The target was a GYD domain-containing protein from Chloroflexota, or possibly one domain of it. Its binding site was mostly helical, with nonpolar side chains set among polar ones and short stretches of loop at the edges. The binder was a nanobody of 123 residues.

Target sequence: MGFYMIQGRLSKEAFKAMASSDTDRREVVGKMLEQINGKLHGYYFAFGGNDIVAIIEGPDNVSVASVAIAVGSSGTVQNITTTPLLSYEEGIEAIRGANSVTYTPPGQ

Starting nanobody sequence: QVQLQESGGGLVQPGGSLRLSCAASGDFKSILMAGWYRQAPGHQRELVAVKILDIFTRYTESVKGRFTISRDNARKMVYLQMNSLKPEDTAVYYCNAIVVVKDGGYDLLDLYWGQGTQVTVSS

Folding the sequences together gives this model.
């Protein structure tokens, strides 16, 4: 299981639909994630380069990507980006591990 | 408004097969995700199978290799082929869909459930 930050922009059409809809968007997104054995941890509106930010949990990259691709192809959310996240503990482990890594560049 | 209607349930012997159908009707653009859930008496509703477009399929472990989810976009149908049925598969089966709907010319995702169809597996 891993955590991901999903960001995207809402079209003017999506904003108008949300303003008139009785449906809680978190319920729809939560069900989509449940269907891939994931979980919605937070759903936020943002003021800046993106309109929504979601913090989600998913079992693997392919499962999370499948939801992101499907949503993106629907046209309801634009410019979707998916950022895999590390916990603080994982980040510290990676930082400490970097001190012992000998890097030989292959072009990555 | 979108409606989902299940059919194809019934009584079957262990080892038998059933095919469940879910017909989607109403004003919608497309089905993004489709799923089958089941609920046995005294249990919580559990996911059985999910299909995202034509790119992702997932099954709960207890039905892998026996059940197959499929969809026919032209007919707005979702199916669950259930083979090698066991008594523990006895439940009410619900179809579920996340669809792209038009709301006043605007697209959004919305969630719908069917009313369920009973599957009973007994000797």
């Amino acid at each position: 299981m891993g955590f991901y930050m999903i960001q995207g922009r809402l079209s003017k059409e999506a904003f108008k639909a949300m303003a008139s809809s009785d449906t809680d968007r978190r319920e729809v997104v939560g069900k989509m994630l449940e269907q891939i054995n994931g979980k919605l941890h937070g759903y936020y509106f943002a003021f800046g380069g993106n309109d929504i930010v979601a913090i989600i949990e998913g079992p693997d990259n392919v499962s999370v990507a499948s939801v992101a691709i499907a949503v993106g192809s629907s046209g309801t959310v634009q410019n979707i980006t998916t950022t895999p996240l590390l916990s603080y503990e994982e980040g510290i482990e990676a930082i400490r591990g970097a001190n012992s890594v000998t890097y030989t560049p292959p072009g990555q | 408004q979108v409606q989902l209607q299940e059919s194809g349930g019934g009584l079957v012997q262990p080892g038998g097969s059933l095919r469940l159908s879910c017909a989607a009707s109403g004003d919608f653009k497309s089905i993004l995700m489709a799923g089958w859930y089941r609920q046995a008496p005294g249990h919580q509703r559990e996911l059985v199978a999910v299909k995202i477009l034509d790119i992702f399929t997932r099954y709960t472990e207890s039905v892998k290799g026996r059940f197959t989810i499929s969809r026919d976009n032209a007919r707005k149908m979702v199916y669950l082929q259930m083979n090698s049925l066991k008594p523990e598969d006895t439940a009410v089966y619900y179809c579920n869909a996340i669809v792209v709907v038009k709301d006043g010319g605007y697209d959004l995702l919305d969630l719908y459930w069917g009313q369920g169809t009973q599957v009973t597996v007994s000797s």

All structures and outcomes described here were computed from modelled interfaces, and none was measured. Residues are numbered sequentially along each chain, without an antibody numbering scheme.

In the starting model, the nanobody's CDR1 lay against target M32, Q35, A70 and V71. CDR2 covered target Q35 to N37 and the helix running from S63 to A70, while CDR3 reached from target E13 across R25 and M32 to T76. Framework residues met target K31, E34 and Q35. Each trial altered the best design so far and was judged against it.

Trial 1 introduced F56Y in CDR2, and the nanobody was predicted to bind the target more readily. The phenylalanine had rested against target I36, S63 and S66. Tyrosine preserved those contacts and added a hydrogen bond to S63. The hydroxyl probably helped because it found a polar partner while the ring kept its place. F56Y was carried forward.

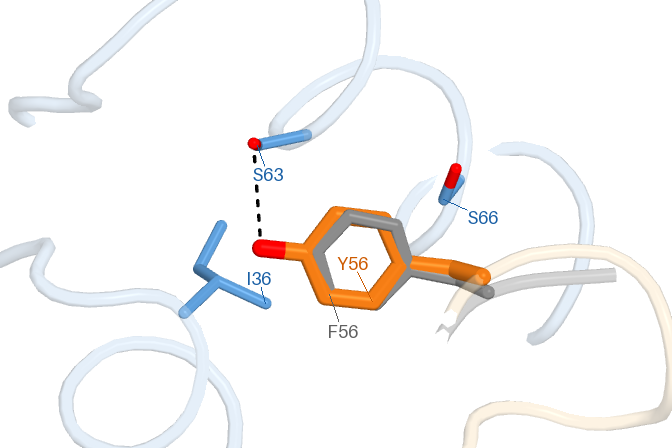
F56Y beside target I36, S63 and S66, with the old side chain in gray, the new one in orange and the target's residues in blue. Throughout, dashed lines are the polar contacts of just the one model drawn; the text goes by what most predictions agree on, which may be fewer bonds.

For the V100T variant of trial 2, the predicted strength of binding shrank. This CDR3 position only grazed target S74 and T76, whether it held valine or the similarly shaped threonine. Binder L32 gained a contact with target S74, so the contacts did not explain the decline, though a hydroxyl without a partner may have been a liability. Valine was retained.

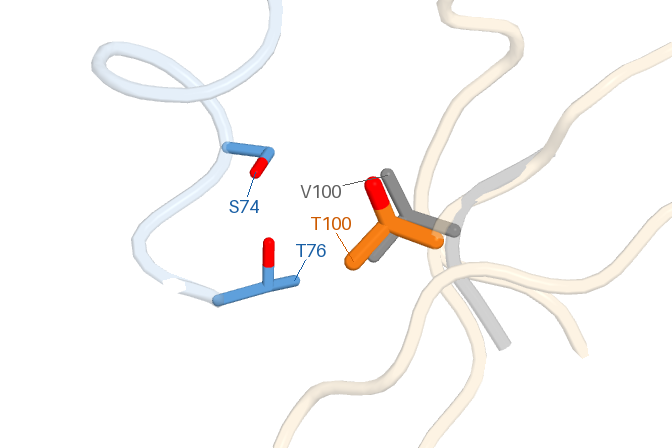
V100T with target S74 and T76.

In trial 3, given R58Y in CDR2 and L108A in CDR3, predicted binding dropped steeply. Binder R58 had formed a hydrogen bond to the backbone of target Q35 and lain against I36 and N37, whereas binder L108 had only brushed target S21, R25 and T76. The variant could not be placed on the target with confidence. Losing the arginine's long reach was a plausible cause, but the substitutions could not be judged separately, and both were discarded.

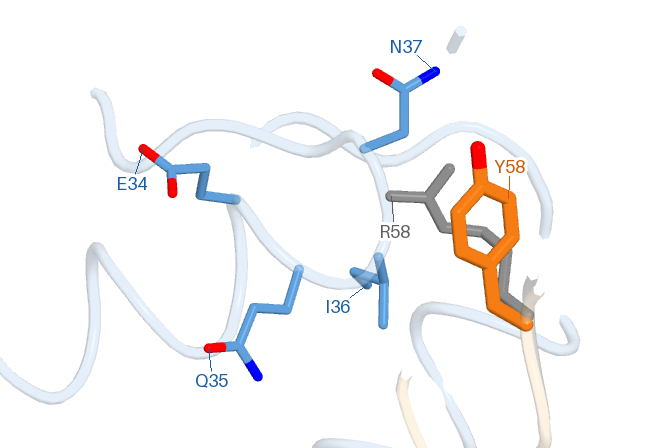
R58Y near target E34, Q35, I36 and N37, with the variant laid onto the earlier design's pose.

For the I98V variant of trial 4, predicted affinity fell relative to the best design so far. Both side chains at this CDR3 position touched target M32. Valine is one carbon shorter and presumably filled the space beside the methionine less completely, so isoleucine stayed.

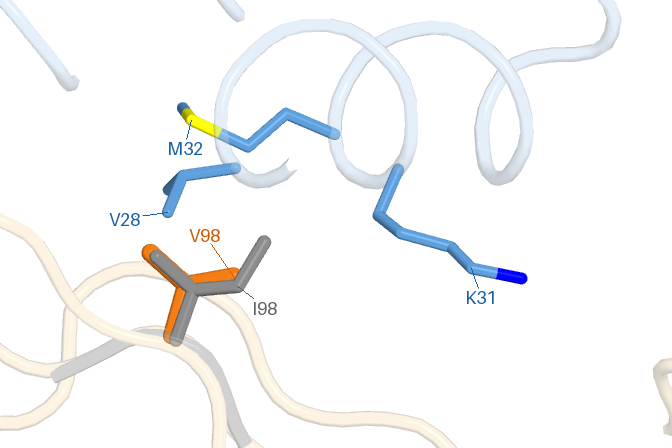
I98V with target V28, K31 and M32.

Carrying L109Y in CDR3, the nanobody of trial 5 was predicted to bind far less readily. The leucine had nestled against target M32, V71 and T76, with its backbone hydrogen-bonded to R25. Tyrosine kept all of this and reached target V28, and binder L108 settled against target R25. Elsewhere, however, binder L32 lost target V71, binder Y56 lost its hydrogen bond to target S63, and binder R58 lost target I36. The larger ring appeared to unseat the other loops, and it was not kept.

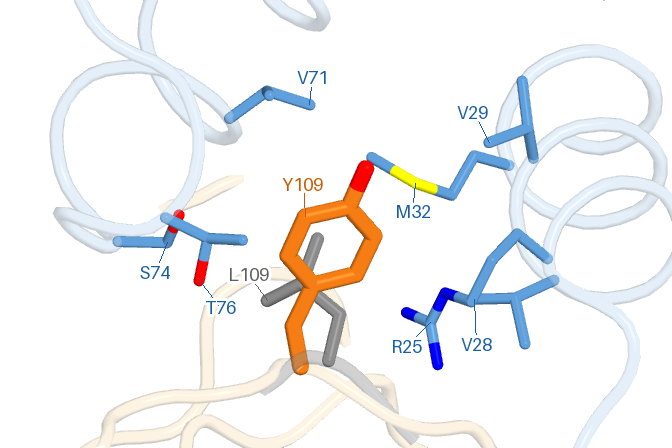
L109Y among target R25, V28, V29, M32, V71, S74 and T76.

For the variant of trial 6, with Y106T and D107S in CDR3, the computed strength of binding remained about the same. Binder Y106 had contacted target E13, A14, A17 and T76 and made a hydrogen bond to the T76 backbone, while threonine touched only E13 and A14. Position 107 stayed at the fringe of target S74 and T76. The tyrosine's extra contacts seemed dispensable, unless the second substitution offset their loss. Neither was adopted.

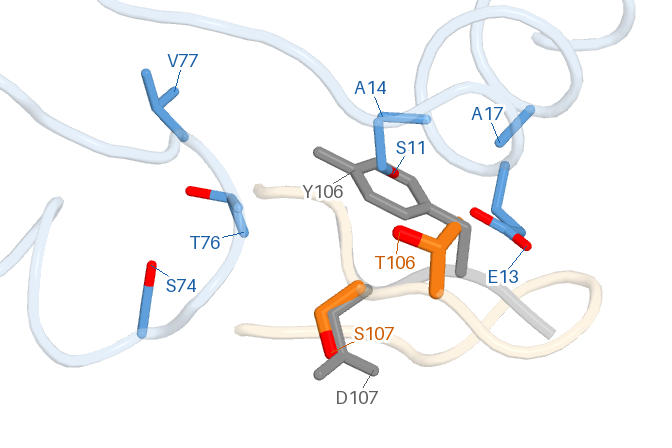
Y106T and D107S with target S11, E13, A14, A17, S74, T76 and V77.

Given N96D in trial 7, predicted binding dropped. The CDR3 asparagine had made a hydrogen bond to target Q35, and aspartate did too, but binder Y37 in the framework lost its own bond to that glutamine. Aspartate carries a charge and cannot donate a side-chain hydrogen bond, which may have upset the shared network. Asparagine remained.

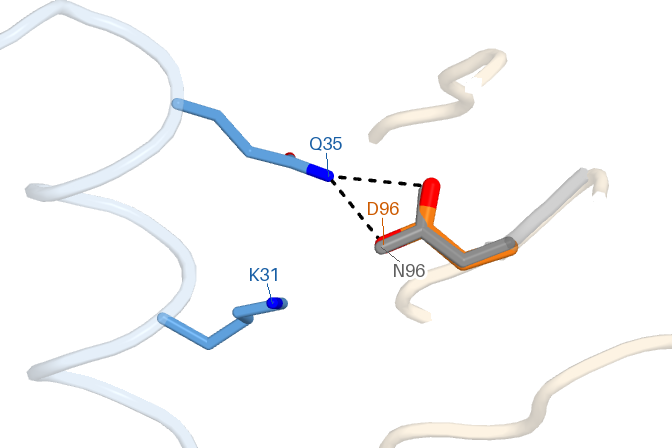
N96D with target K31 and Q35.

For trial 8, which combined L32D in CDR1 with L108S in CDR3, predicted affinity fell far below that of the best design so far. Binder L32 had covered target A70 and V71, and binder L108 had been only lightly engaged. No reliable bound arrangement emerged for the variant. Burying a carboxylate against nonpolar side chains is generally costly, although the serine may have contributed as well. Both substitutions were set aside.

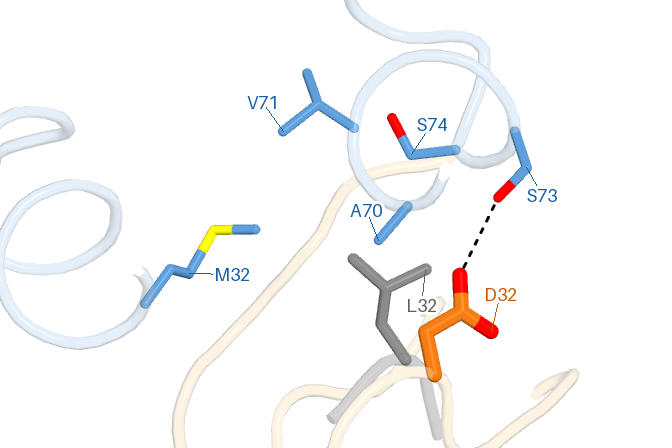
L32D near target M32, A70, V71, S73 and S74.

With I98Y, the nanobody of trial 9 was predicted to bind much less readily. Isoleucine had leaned on target M32, but with tyrosine the model found no convincing placement. Together with the valine result, this suggested a closely fitted space that a smaller residue underfilled and an aromatic ring overcrowded. I98 was retained.

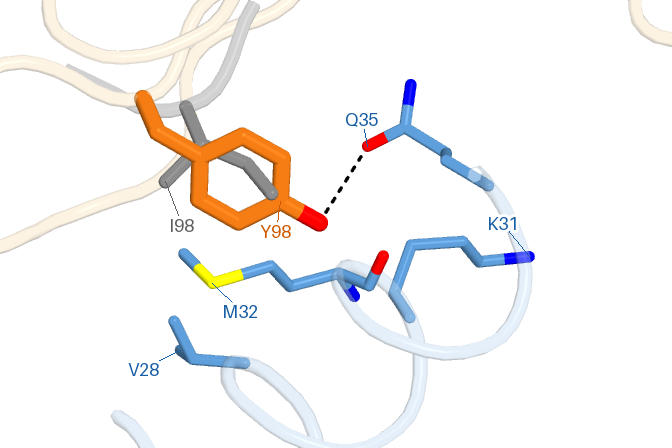
I98Y near target V28, K31, M32 and Q35.

For the N96L variant of trial 10, the predicted strength of binding diminished. Leucine touched target K31 but could not reproduce asparagine's hydrogen bond to Q35. Binder Y37 again lost its bond to target Q35, and binder I52 parted from target S66. A nonpolar contact was apparently a poor exchange for the polar network, and the substitution was dropped.

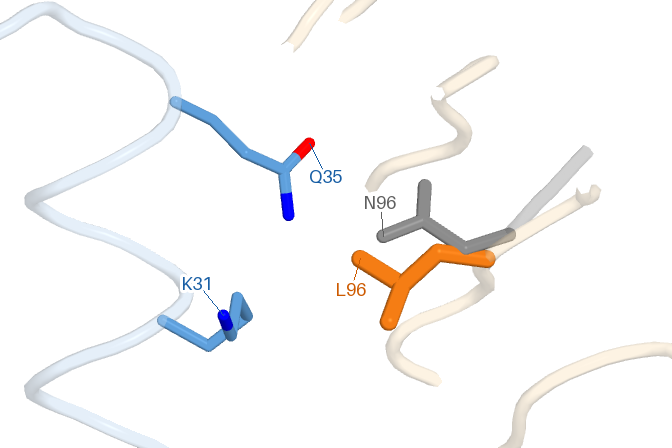
N96L with target K31 and Q35.

Given Y106A in trial 11, predicted binding rose. Alanine kept the contacts with target E13 and A14 but gave up those with A17 and T76, including the hydrogen bond to the T76 backbone. The contacts alone did not explain the gain. Since threonine had also been tolerated, alongside D107S, the ring may have cost as much in crowding or loop strain as it contributed, or more. Y106A joined F56Y in the best design so far.

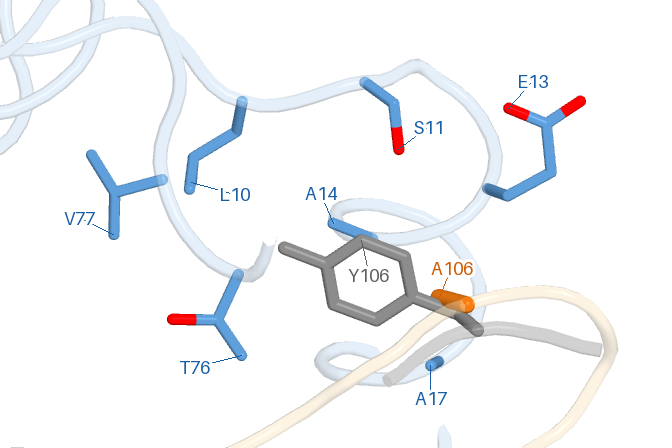
Y106A with target L10, S11, E13, A14, A17, T76 and V77.

For the L53A variant of trial 12, predicted affinity declined relative to the best design so far. The CDR2 leucine had rested on target A70, whereas alanine made no lasting contact with the target. Because A70 offers only a methyl group, the binder probably had to supply the reach. Leucine stayed.

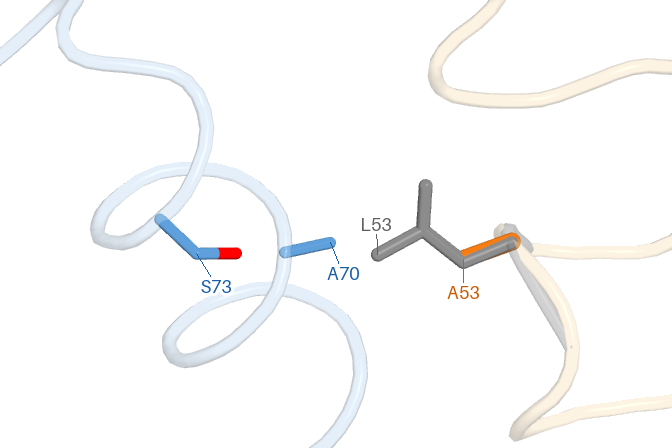
L53A with target A70 and S73.

Trial 13 placed L109Y in the design that now carried A106, and the nanobody was predicted to bind less readily. Tyrosine preserved leucine's backbone bond to target R25 and its contacts with M32 and T76, and added V28 and V71. Binder L32 and V100 gained target S74, and binder D110 gained target T23. Yet binder L32 again lost target V71, while binder I52 and A106 lost target V67 and A14, respectively. The penalty was milder than before, but the ring still seemed to displace other contacts, and it was not adopted.

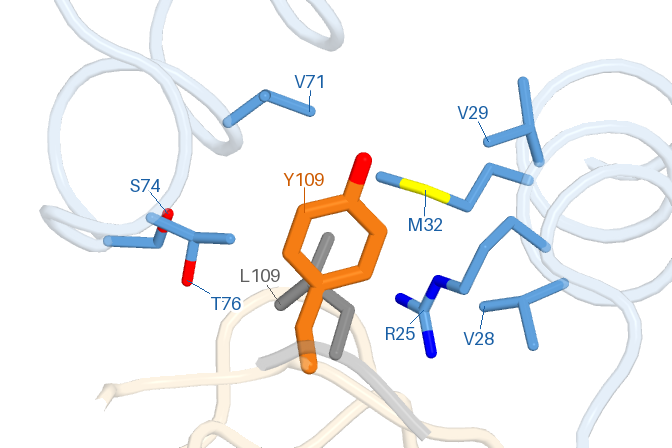
L109Y in the A106 design, among target R25, V28, V29, M32, V71, S74 and T76.

For the variant of trial 14, with L32I in CDR1 and D110Y in CDR3, the predicted strength of binding grew. Isoleucine covered target A70 and V71 as leucine had. Binder D110 had scarcely reached target T23 and V28, but tyrosine lay against T23 and R25 and formed a hydrogen bond to S21, a natural arrangement for a ring tipped with a hydroxyl. Binder I98, V100 and L108 also picked up target V28, S74 and M18, respectively. The more visible change was at position 110, but neither substitution was tested alone. Both were carried forward.

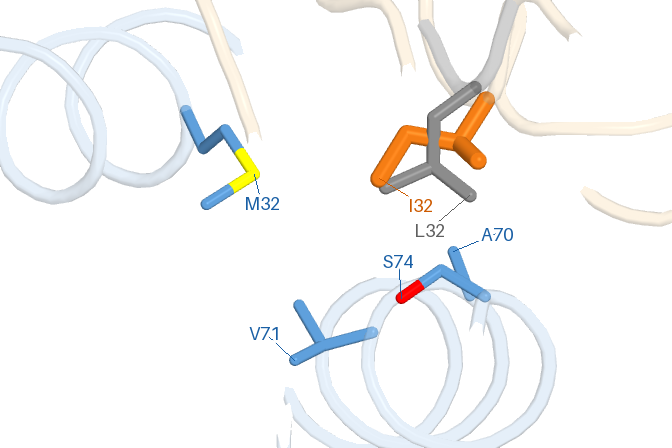
L32I with target M32, A70, V71 and S74.

Given Y56K and R58H in CDR2, predicted binding dropped in trial 15. Lysine stayed near target S63 and S66 and reached V62, but lacked tyrosine's contact with I36 and its hydrogen bond to S63. Histidine bonded to target N37, giving up arginine's bond to the Q35 backbone and its packing against I36 and N37. Binder I52 also lost target V67. Uncovering the nonpolar I36 may have mattered, though the blame could not be divided. Neither substitution was kept.

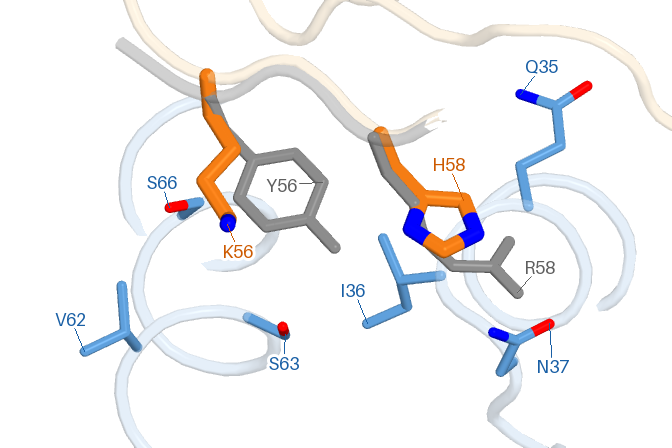
Y56K and R58H with target Q35, I36, N37, V62, S63 and S66.

For trial 16, which paired L108D with L109T in CDR3, predicted affinity fell sharply relative to the best design so far. Aspartate formed a salt bridge with target R25, and threonine added a hydrogen bond to it while keeping the backbone bond. However, the leucines' packing was gone, against target A17 and M18 for position 108 and against M32 and T76 for position 109. Binder I32, Y37 and I98 also lost their links to target V71, E34 and V28, respectively. The new polar bonds seemingly could not repay the lost nonpolar burial, and both leucines were retained.

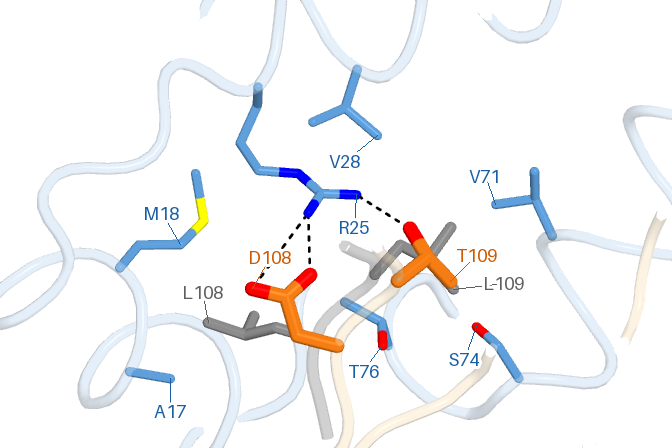
L108D and L109T with target A17, M18, R25, V28, V71, S74 and T76.

Bearing L108Y, the nanobody of trial 17 was predicted to bind far less readily. Leucine had fitted against target A17 and M18, whereas the tyrosine variant yielded no trustworthy complex. The ring may have been too bulky for that space or for the loop's shape. This showed that position 108 was sensitive on its own, so it may have contributed to the earlier paired losses. Leucine remained.

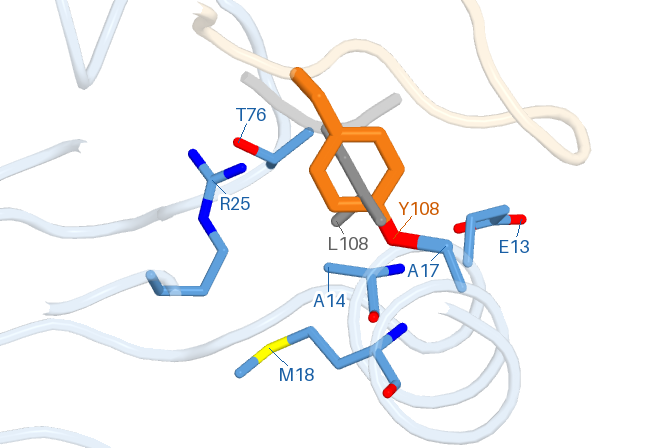
L108Y near target E13, A14, A17, M18, R25 and T76.

For the N96Y variant of trial 18, the predicted strength of binding shrank. Tyrosine kept a hydrogen bond to target Q35 and also packed against it, and binder L53 gained target I69. But binder Y37 no longer packed against target Q35, and binder I52 and I98 lost target V67 and V28, respectively. Like aspartate and leucine, tyrosine disturbed the framework's contact with the glutamine, suggesting that asparagine best shared this space. It was not adopted.

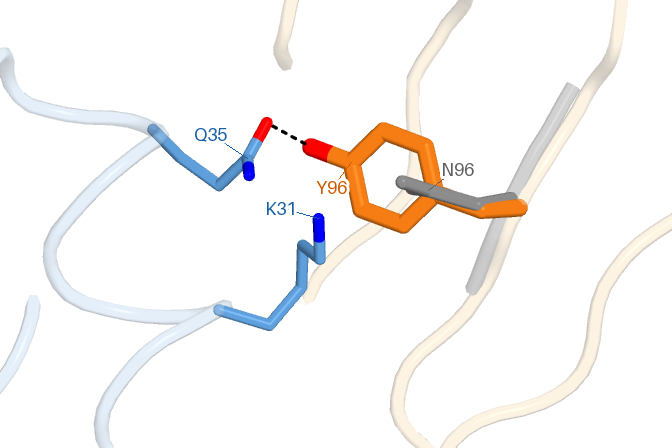
N96Y with target K31 and Q35.

The best design overall came from trial 14 and carried L32I, F56Y, Y106A and D110Y. It was predicted to bind far better than the starting nanobody, and its interface was modelled with confidence.

Final nanobody sequence: QVQLQESGGGLVQPGGSLRLSCAASGDFKSIIMAGWYRQAPGHQRELVAVKILDIYTRYTESVKGRFTISRDNARKMVYLQMNSLKPEDTAVYYCNAIVVVKDGGADLLYLYWGQGTQVTVSS

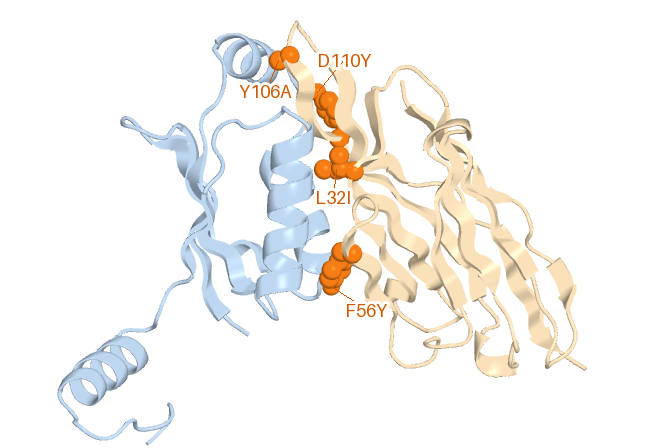
The whole final complex, with the target in pale blue, the binder in pale orange and the side chains that differ from the start as orange spheres.

For this target, the predictions favored closely fitted aliphatic side chains over the nonpolar parts of the helices. These were binder I98 against target V28 and M32, L109 against target M32 and T76, L108 against target A17 and M18, and I32 and L53 around target A70 and V71. Valine was preferred to threonine at binder position 100. Among the polar contacts, the models favored a small, neutral amide at binder position 96, sharing target Q35 with binder Y37, and retained binder R58 reaching the Q35 backbone. Tyrosine suited places where its ring could pack and its hydroxyl find a serine, as at binder position 56 with target S63 and, with L32I alongside, at position 110 with target S21. At binder position 106, alanine was enough.

The predictions disfavored tyrosine at binder positions 96, 98, 108 and 109, shorter side chains at 53 and 98, and variants that traded the leucines at 32, 108 or 109 for polar or charged residues. A new contact was no assurance of better predicted binding, especially when it loosened the fit elsewhere.